Edits to a nanobody against a Streptomyces PqqD family protein

The target is a PqqD family protein from Streptomyces: MSGTQQNVHTSVPTRRLDARVRNVRGQMMVAGPTQAFELSETAAFIWKQIDGSNTVAQIGRLLASEYEVDEQTAVEDTAEVIAELAASSVITLA

The starting nanobody, numbered sequentially along its chain, is: QVQLQESGGGLVQAGGSLRLSCTASGRTYRILAVGWFRQAPGKEREFVATVIWSTGRTDYADSVKGRFTISRDNAKNTVYLQMNSLKPEDTAVYYCAAGLSVSGISPDSFKYWGQGTQVTVSS

All structures and effects here are computed rather than measured, with each outcome resting on how a predicted interface is rated.

1. What happens with histidine in place of both Arg27 and Tyr29 in the nanobody's CDR1? Computed binding goes down sharply, and the starting design remains the parent sequence. Arg27 forms salt bridges with the target's Glu76 and Asp77, while Tyr29 lies against its Thr42, Leu63, Tyr67 and Val69 and hydrogen-bonds to Asp77. Histidine, shorter and mostly uncharged, plausibly fills neither role, but the mutant cannot be placed reliably on the target.

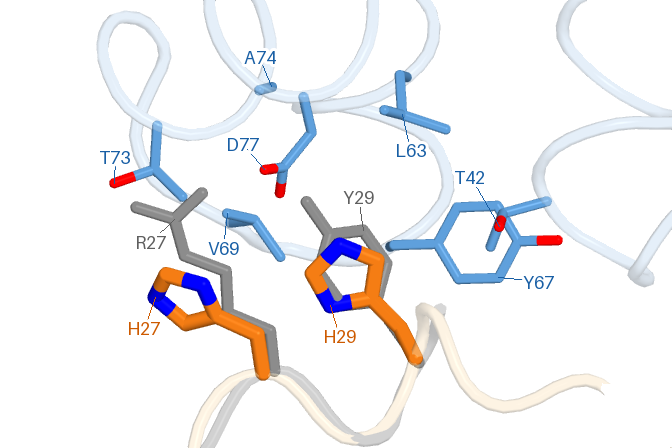
Histidines at 27 and 29, laid onto the parent's pose near target Thr42, Tyr67 and Asp77, with old side chains gray, new ones orange and target residues blue. Throughout, dashed lines are the polar contacts of just the one model drawn; the discussion ignores those that don't recur across predictions.

2. How does CDR3 take arginine in place of Ser103 and threonine in place of Pro107? The pair is predicted to boost binding, and this mutant becomes the parent sequence. Ser103 only grazes the target's Glu38, whereas Arg103 makes a salt bridge and a backbone-to-backbone hydrogen bond with it. The nanobody's Leu32 also gains contact with target Leu39. Position 107 has no lasting contact either way, so arginine is the likelier contributor, though it is not tested alone.

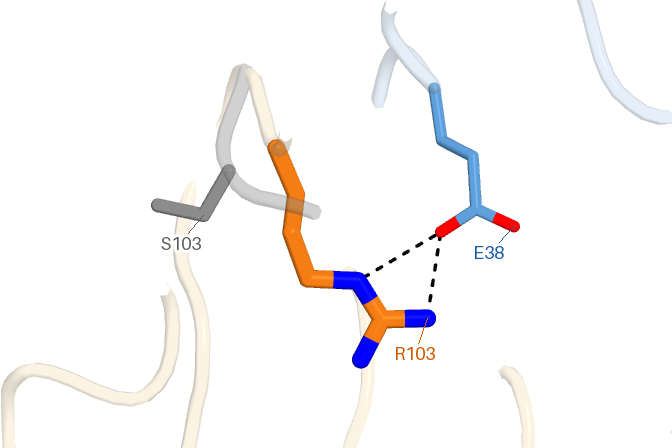
Arginine in place of Ser103, beside the target's Glu38.

3. What about aspartate in place of Gly99, in CDR3? This mutant is predicted to bind much worse and is set aside. Neither residue holds a steady contact with the target, yet the interface shifts. The nanobody's Ser101 loses its backbone pairing with target Ser40, its Arg30 loses a salt bridge to Glu84, and its Leu32 leaves Leu39. New contacts from nanobody Ser54 and Val102 apparently fail to compensate, suggesting an indirect effect through loop shape.

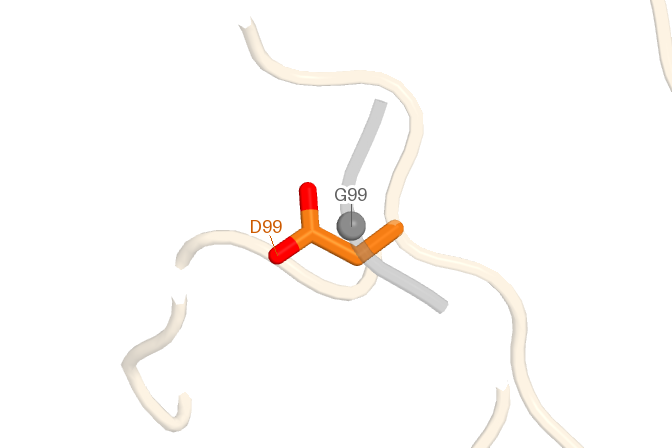
Aspartate in place of Gly99, with no target residue near enough to draw.

4. What follows from leucine in place of Ile52 and serine in place of Arg57 in CDR2, with aspartate in place of Gly104 in CDR3? Computed binding goes up, and all three edits enter the parent sequence. Leu52 rests on the target's Gln27, which isoleucine only brushes. Ser57 gives up a salt bridge to target Glu38 but removes a positive charge from beside target Arg25, probably easing repulsion. Asp104 improves on glycine's faint contacts, hydrogen-bonding to target Gln35 and lying against Phe37, which the nanobody's Ile105 now meets too. The credit cannot be divided among the edits.

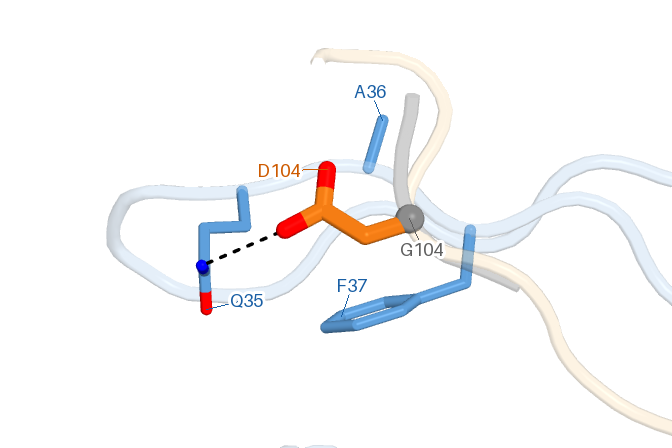
Aspartate in place of Gly104, with the target's Gln35, Ala36 and Phe37.

5. How does the nanobody fare with tryptophan in place of Arg103? It is a far poorer predicted binder, so arginine stays. The backbone hydrogen bond to the target's Glu38 survives, but the salt bridge goes. Either the missing charge or the bulky ring could be responsible; this mutant alone cannot tell them apart.

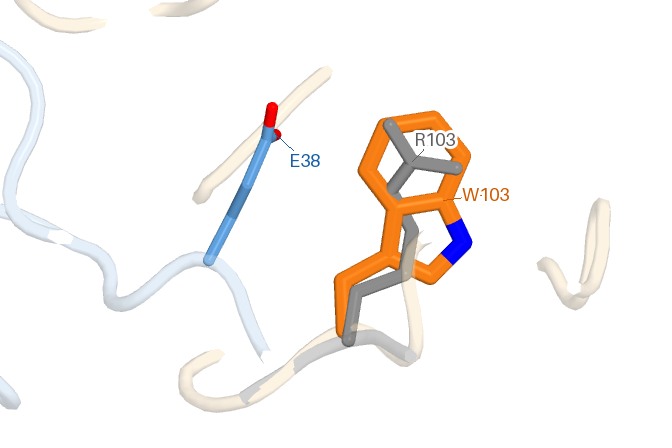
Tryptophan in place of Arg103, next to target Glu38.

6. What does lysine in place of Arg30 do in CDR1? Computed binding is about the same, and the parent sequence keeps arginine. Lysine likewise leans on the target's Asp77 and forms salt bridges with Asp77 and Glu80. Either long, positive side chain seems to suit this acidic helix.

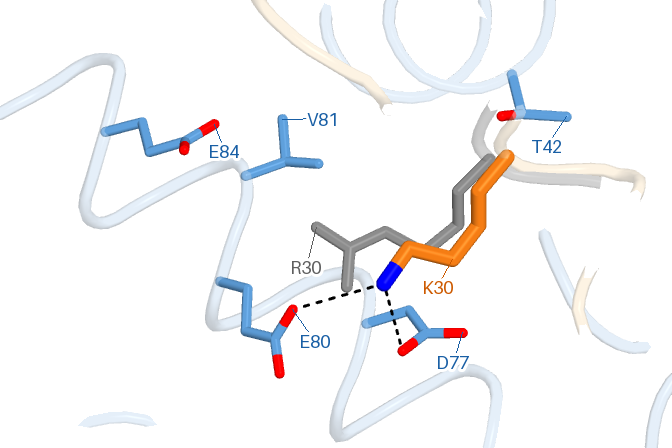
Lysine in place of Arg30, with target Asp77, Glu80 and Glu84.

7. And proline in place of Arg30? The edit is predicted to diminish binding greatly and is dropped. No dependable pose emerges, so the reason is an inference: proline has no charge to offer the target's Asp77 and Glu80, and its ring constrains the backbone right beside the nanobody's Tyr29.

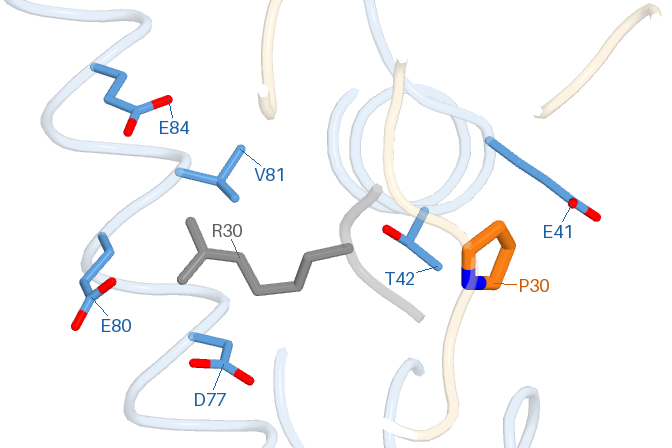
Proline in place of Arg30, laid onto the parent's pose near target Asp77 and Glu80.

8. What comes of isoleucine in place of Arg30, threonine in place of Ala33 and leucine in place of Val102? Computed binding falls steeply, and none is kept. Ile30 still touches the target's Asp77 but cannot form salt bridges. In CDR3, Leu102 retains valine's contacts with target Phe37 and Leu85 while trading Glu84 for Leu39. Position 33, in CDR1, stays off the interface. The lost charge is a reasonable suspect, though the other edits may contribute.

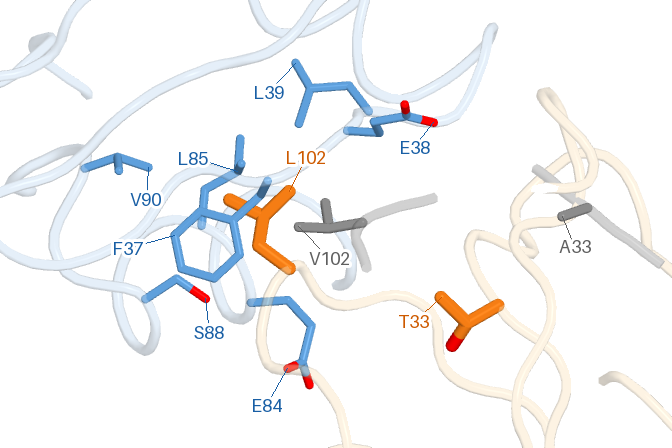
Leucine in place of Val102 and threonine in place of Ala33, with target Phe37, Leu39, Glu84 and Leu85.

9. What does aspartate in place of Gly99 do in the present parent sequence? It is predicted to boost binding and is carried forward. Position 99 still has no steady target contact, and the contacts do not explain the gain. The nanobody has acquired Leu52, Ser57 and Asp104 since the third mutant, so this edit's effect appears to depend on its surroundings.

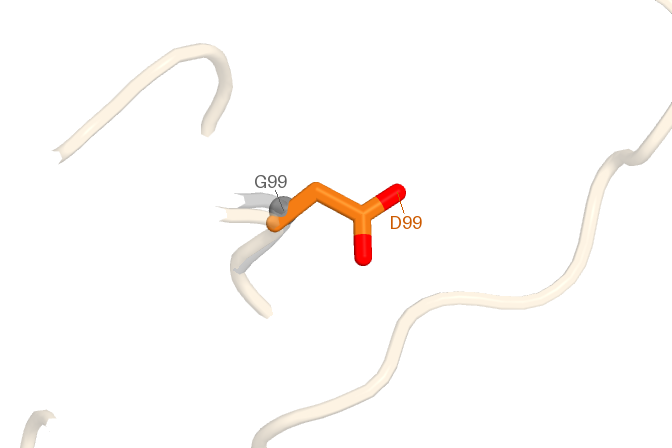
Aspartate in place of Gly99, with no target residue close enough to appear.

10. What if we put histidine in place of Thr55 in CDR2, and proline in place of both Ser101 and Ile105 in CDR3? The mutant is predicted to bind far worse, leaving the parent sequence unchanged. His55 swaps packing on the target's Gly26 and Gln27 for a hydrogen bond to the Gly26 backbone. Pro101 preserves the backbone bond to target Ser40 and reaches Val81. Pro105, however, loses most of isoleucine's packing on target Met29, Ala36, Phe37 and Glu38, along with the backbone bond to Ala36. Proline has no amide hydrogen to donate, making that edit the likeliest cause.

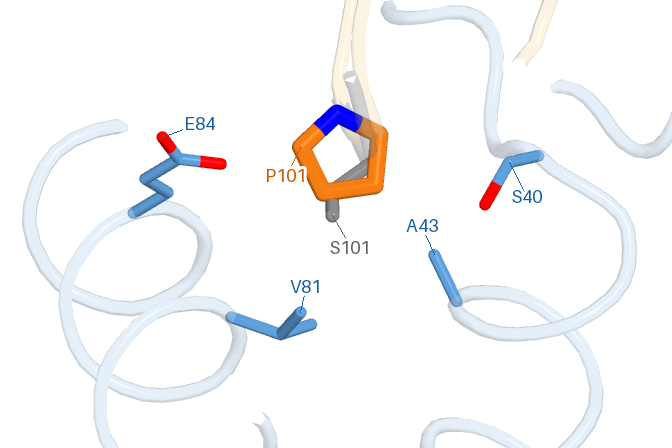
Proline in place of Ser101, near target Ser40 and Val81.

11. How about tyrosine in place of Leu32, in CDR1, with histidine in place of Arg103? Computed binding hardly moves, and neither edit is adopted. Tyr32 stays against the target's Glu38 and Ser40, leaves Leu39 and adds a hydrogen bond to Glu38. His103 keeps the backbone bond to Glu38 without the salt bridge. The new bond may offset the lost one, or the salt bridge may matter little.

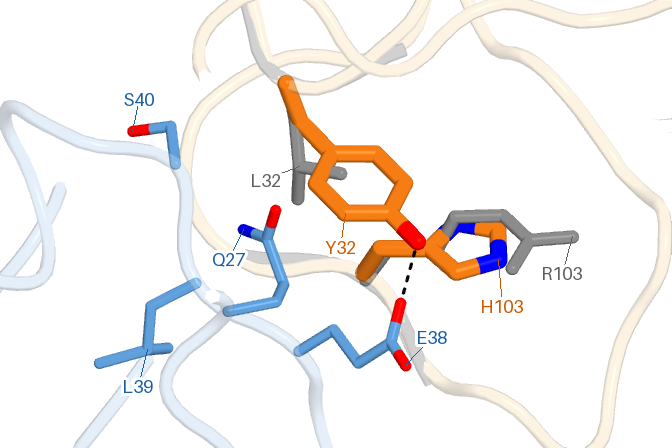
Tyrosine in place of Leu32 and histidine in place of Arg103, around target Glu38, Leu39 and Ser40.

12. Where do serine in place of Thr55, threonine in place of Val102 and glutamine in place of Asp104 lead? They make a much poorer predicted binder and are discarded. Ser55 loses the target's Gly26. Thr102 hydrogen-bonds to target Glu84 but leaves Phe37, and Gln104 gives up the bond to Gln35 and only skims Phe37. The nanobody's Leu32 and Leu52 lose packing too. Although its Arg103 picks up target Phe37 and Ser88, the fit along the target's strands seems looser overall.

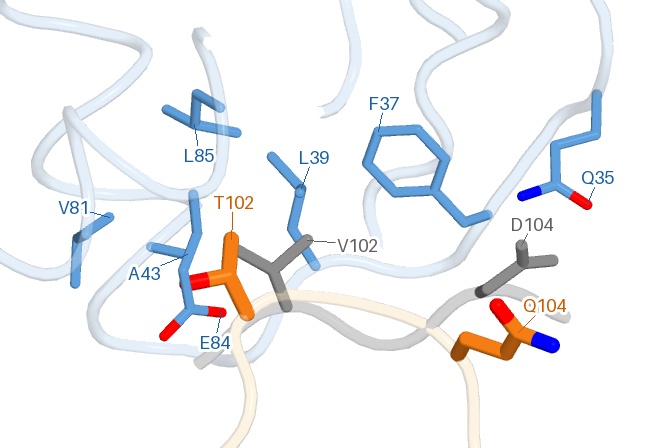
Threonine in place of Val102 and glutamine in place of Asp104, with target Gln35, Phe37 and Glu84.

13. What results from glutamate in place of Arg30, tyrosine in place of Val102 and threonine in place of Ser106? Together they are predicted to diminish binding severely, so the parent sequence stands. The pose is too uncertain to read. Glu30 would bring negative charge to the target's Asp77 and Glu80, and Tyr102 might crowd valine's spot against target Phe37 and Leu85. The original Ser106 only brushes target Gln35.

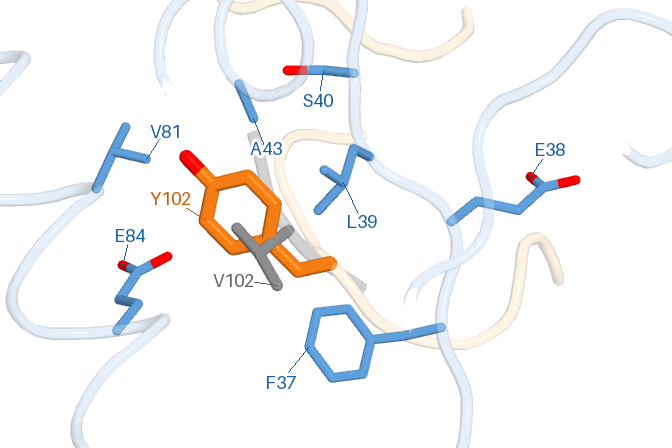
Tyrosine in place of Val102, among target Phe37, Leu39 and Glu84.

14. What is the effect of isoleucine in place of each of Tyr29, Leu52 and Thr55? Computed binding goes far down, and the mutant is set aside without a trustworthy pose. Isoleucine lacks the ring and hydroxyl with which Tyr29 packs on the target's helices and bonds to Asp77. The CDR2 edits may also disturb packing at target Gly26 and Gln27, although earlier parent sequences tolerate isoleucine at 52.

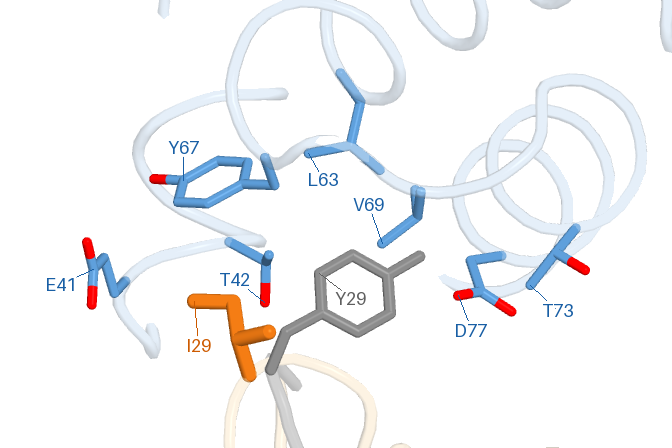
Isoleucine in place of Tyr29, with target Thr42, Leu63, Tyr67 and Asp77.

15. What of aspartate in place of Tyr29, proline in place of Thr55 and alanine in place of Ser101? This combination is predicted to bind much worse and is not retained. Again the model finds no convincing placement. Asp29 would put a short, negative side chain by the target's hydrophobic Leu63 and Val69 and acidic Asp77, a probable mismatch. Pro55 could reshape CDR2, while Ala101 could in principle keep the backbone bond to target Ser40.

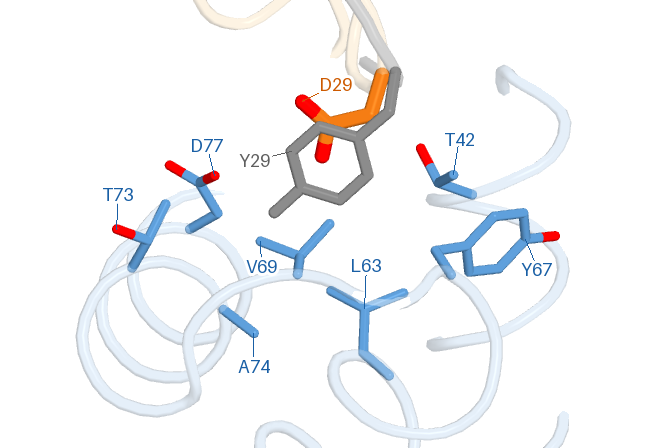
Aspartate in place of Tyr29, laid onto the parent's pose near target Leu63, Val69 and Asp77.

16. How do phenylalanine in place of Leu32 and tyrosine in place of Ser101 play out? Computed binding drops a long way, and both are dropped with it. Phe32 adds the target's Gln27 to leucine's contacts, and Tyr101 packs on target Glu80 and Val81, hydrogen-bonding to Glu80. But the nanobody's Tyr29 loses its packing on target Asp77, its Arg30 loses the salt bridge there, and its Leu52 leaves Gln27. The larger rings seem to gain contacts at their neighbors' expense.

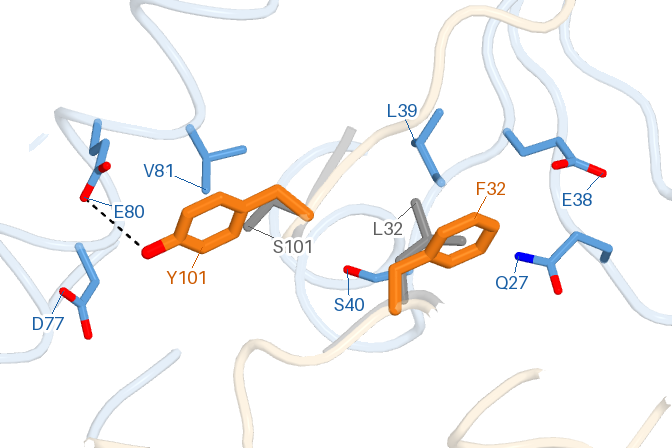
Tyrosine in place of Ser101 and phenylalanine in place of Leu32, with target Gln27, Ser40, Glu80 and Val81.

17. What happens with lysine in place of Arg103? The mutant is predicted to bind about as well as the parent sequence, which keeps arginine. Lysine maintains the backbone bond to the target's Glu38 but forms no salt bridge. That bridge therefore looks dispensable, and tryptophan's penalty more likely reflects its bulk or shape.

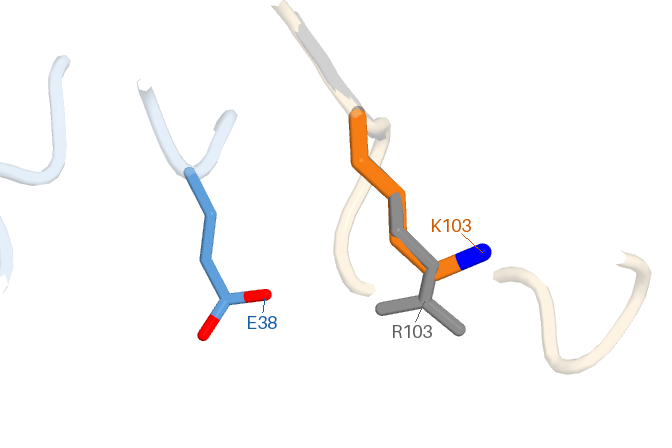
Lysine in place of Arg103, beside target Glu38.

The best design overall is the ninth mutant, a far better predicted binder than the start, with a confidently modelled interface. It carries the edits to Leu52, Ser57, Asp99, Arg103, Asp104 and Thr107.

Its sequence is: QVQLQESGGGLVQAGGSLRLSCTASGRTYRILAVGWFRQAPGKEREFVATVLWSTGSTDYADSVKGRFTISRDNAKNTVYLQMNSLKPEDTAVYYCAADLSVRDISTDSFKYWGQGTQVTVSS

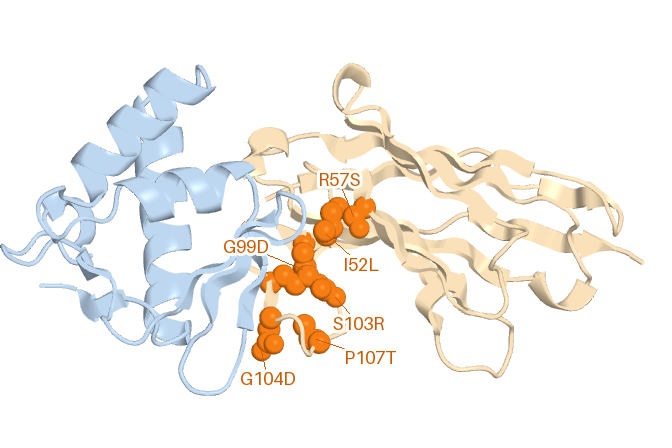
The final complex, with the target pale blue, the nanobody pale orange and side chains that differ from the start as orange spheres.

On the target's helices, the predictions favor positive charge facing Asp77 and Glu80, supplied by nanobody Arg27 and by arginine or lysine at 30, with Lys111 meeting target Glu84. They also favor tyrosine at 29, against target Thr42, Leu63, Tyr67 and Val69, though it is never changed alone.

Along the target's Ala36 to Ser40, they favor backbone pairing from nanobody positions 101, 103 and 105. Small serine suits 101, compact valine at 102 covers target Phe37 and Leu85, arginine or lysine serves at 103, and isoleucine at 105 supplies hydrophobic packing. Nanobody Asp104 bonds to target Gln35, Leu32 rests on Glu38 to Ser40, and Leu52 and Thr55 meet Gln27. Aspartate at 99 is favored only with Leu52, Ser57 and Asp104 already present.

The predictions argue against proline at 30 and tryptophan at 103. Less directly, since the edits come in groups, they discourage other uncharged or acidic residues at 30, positive charge at 57 beside target Arg25, proline at 105, and large rings at 101 or 102.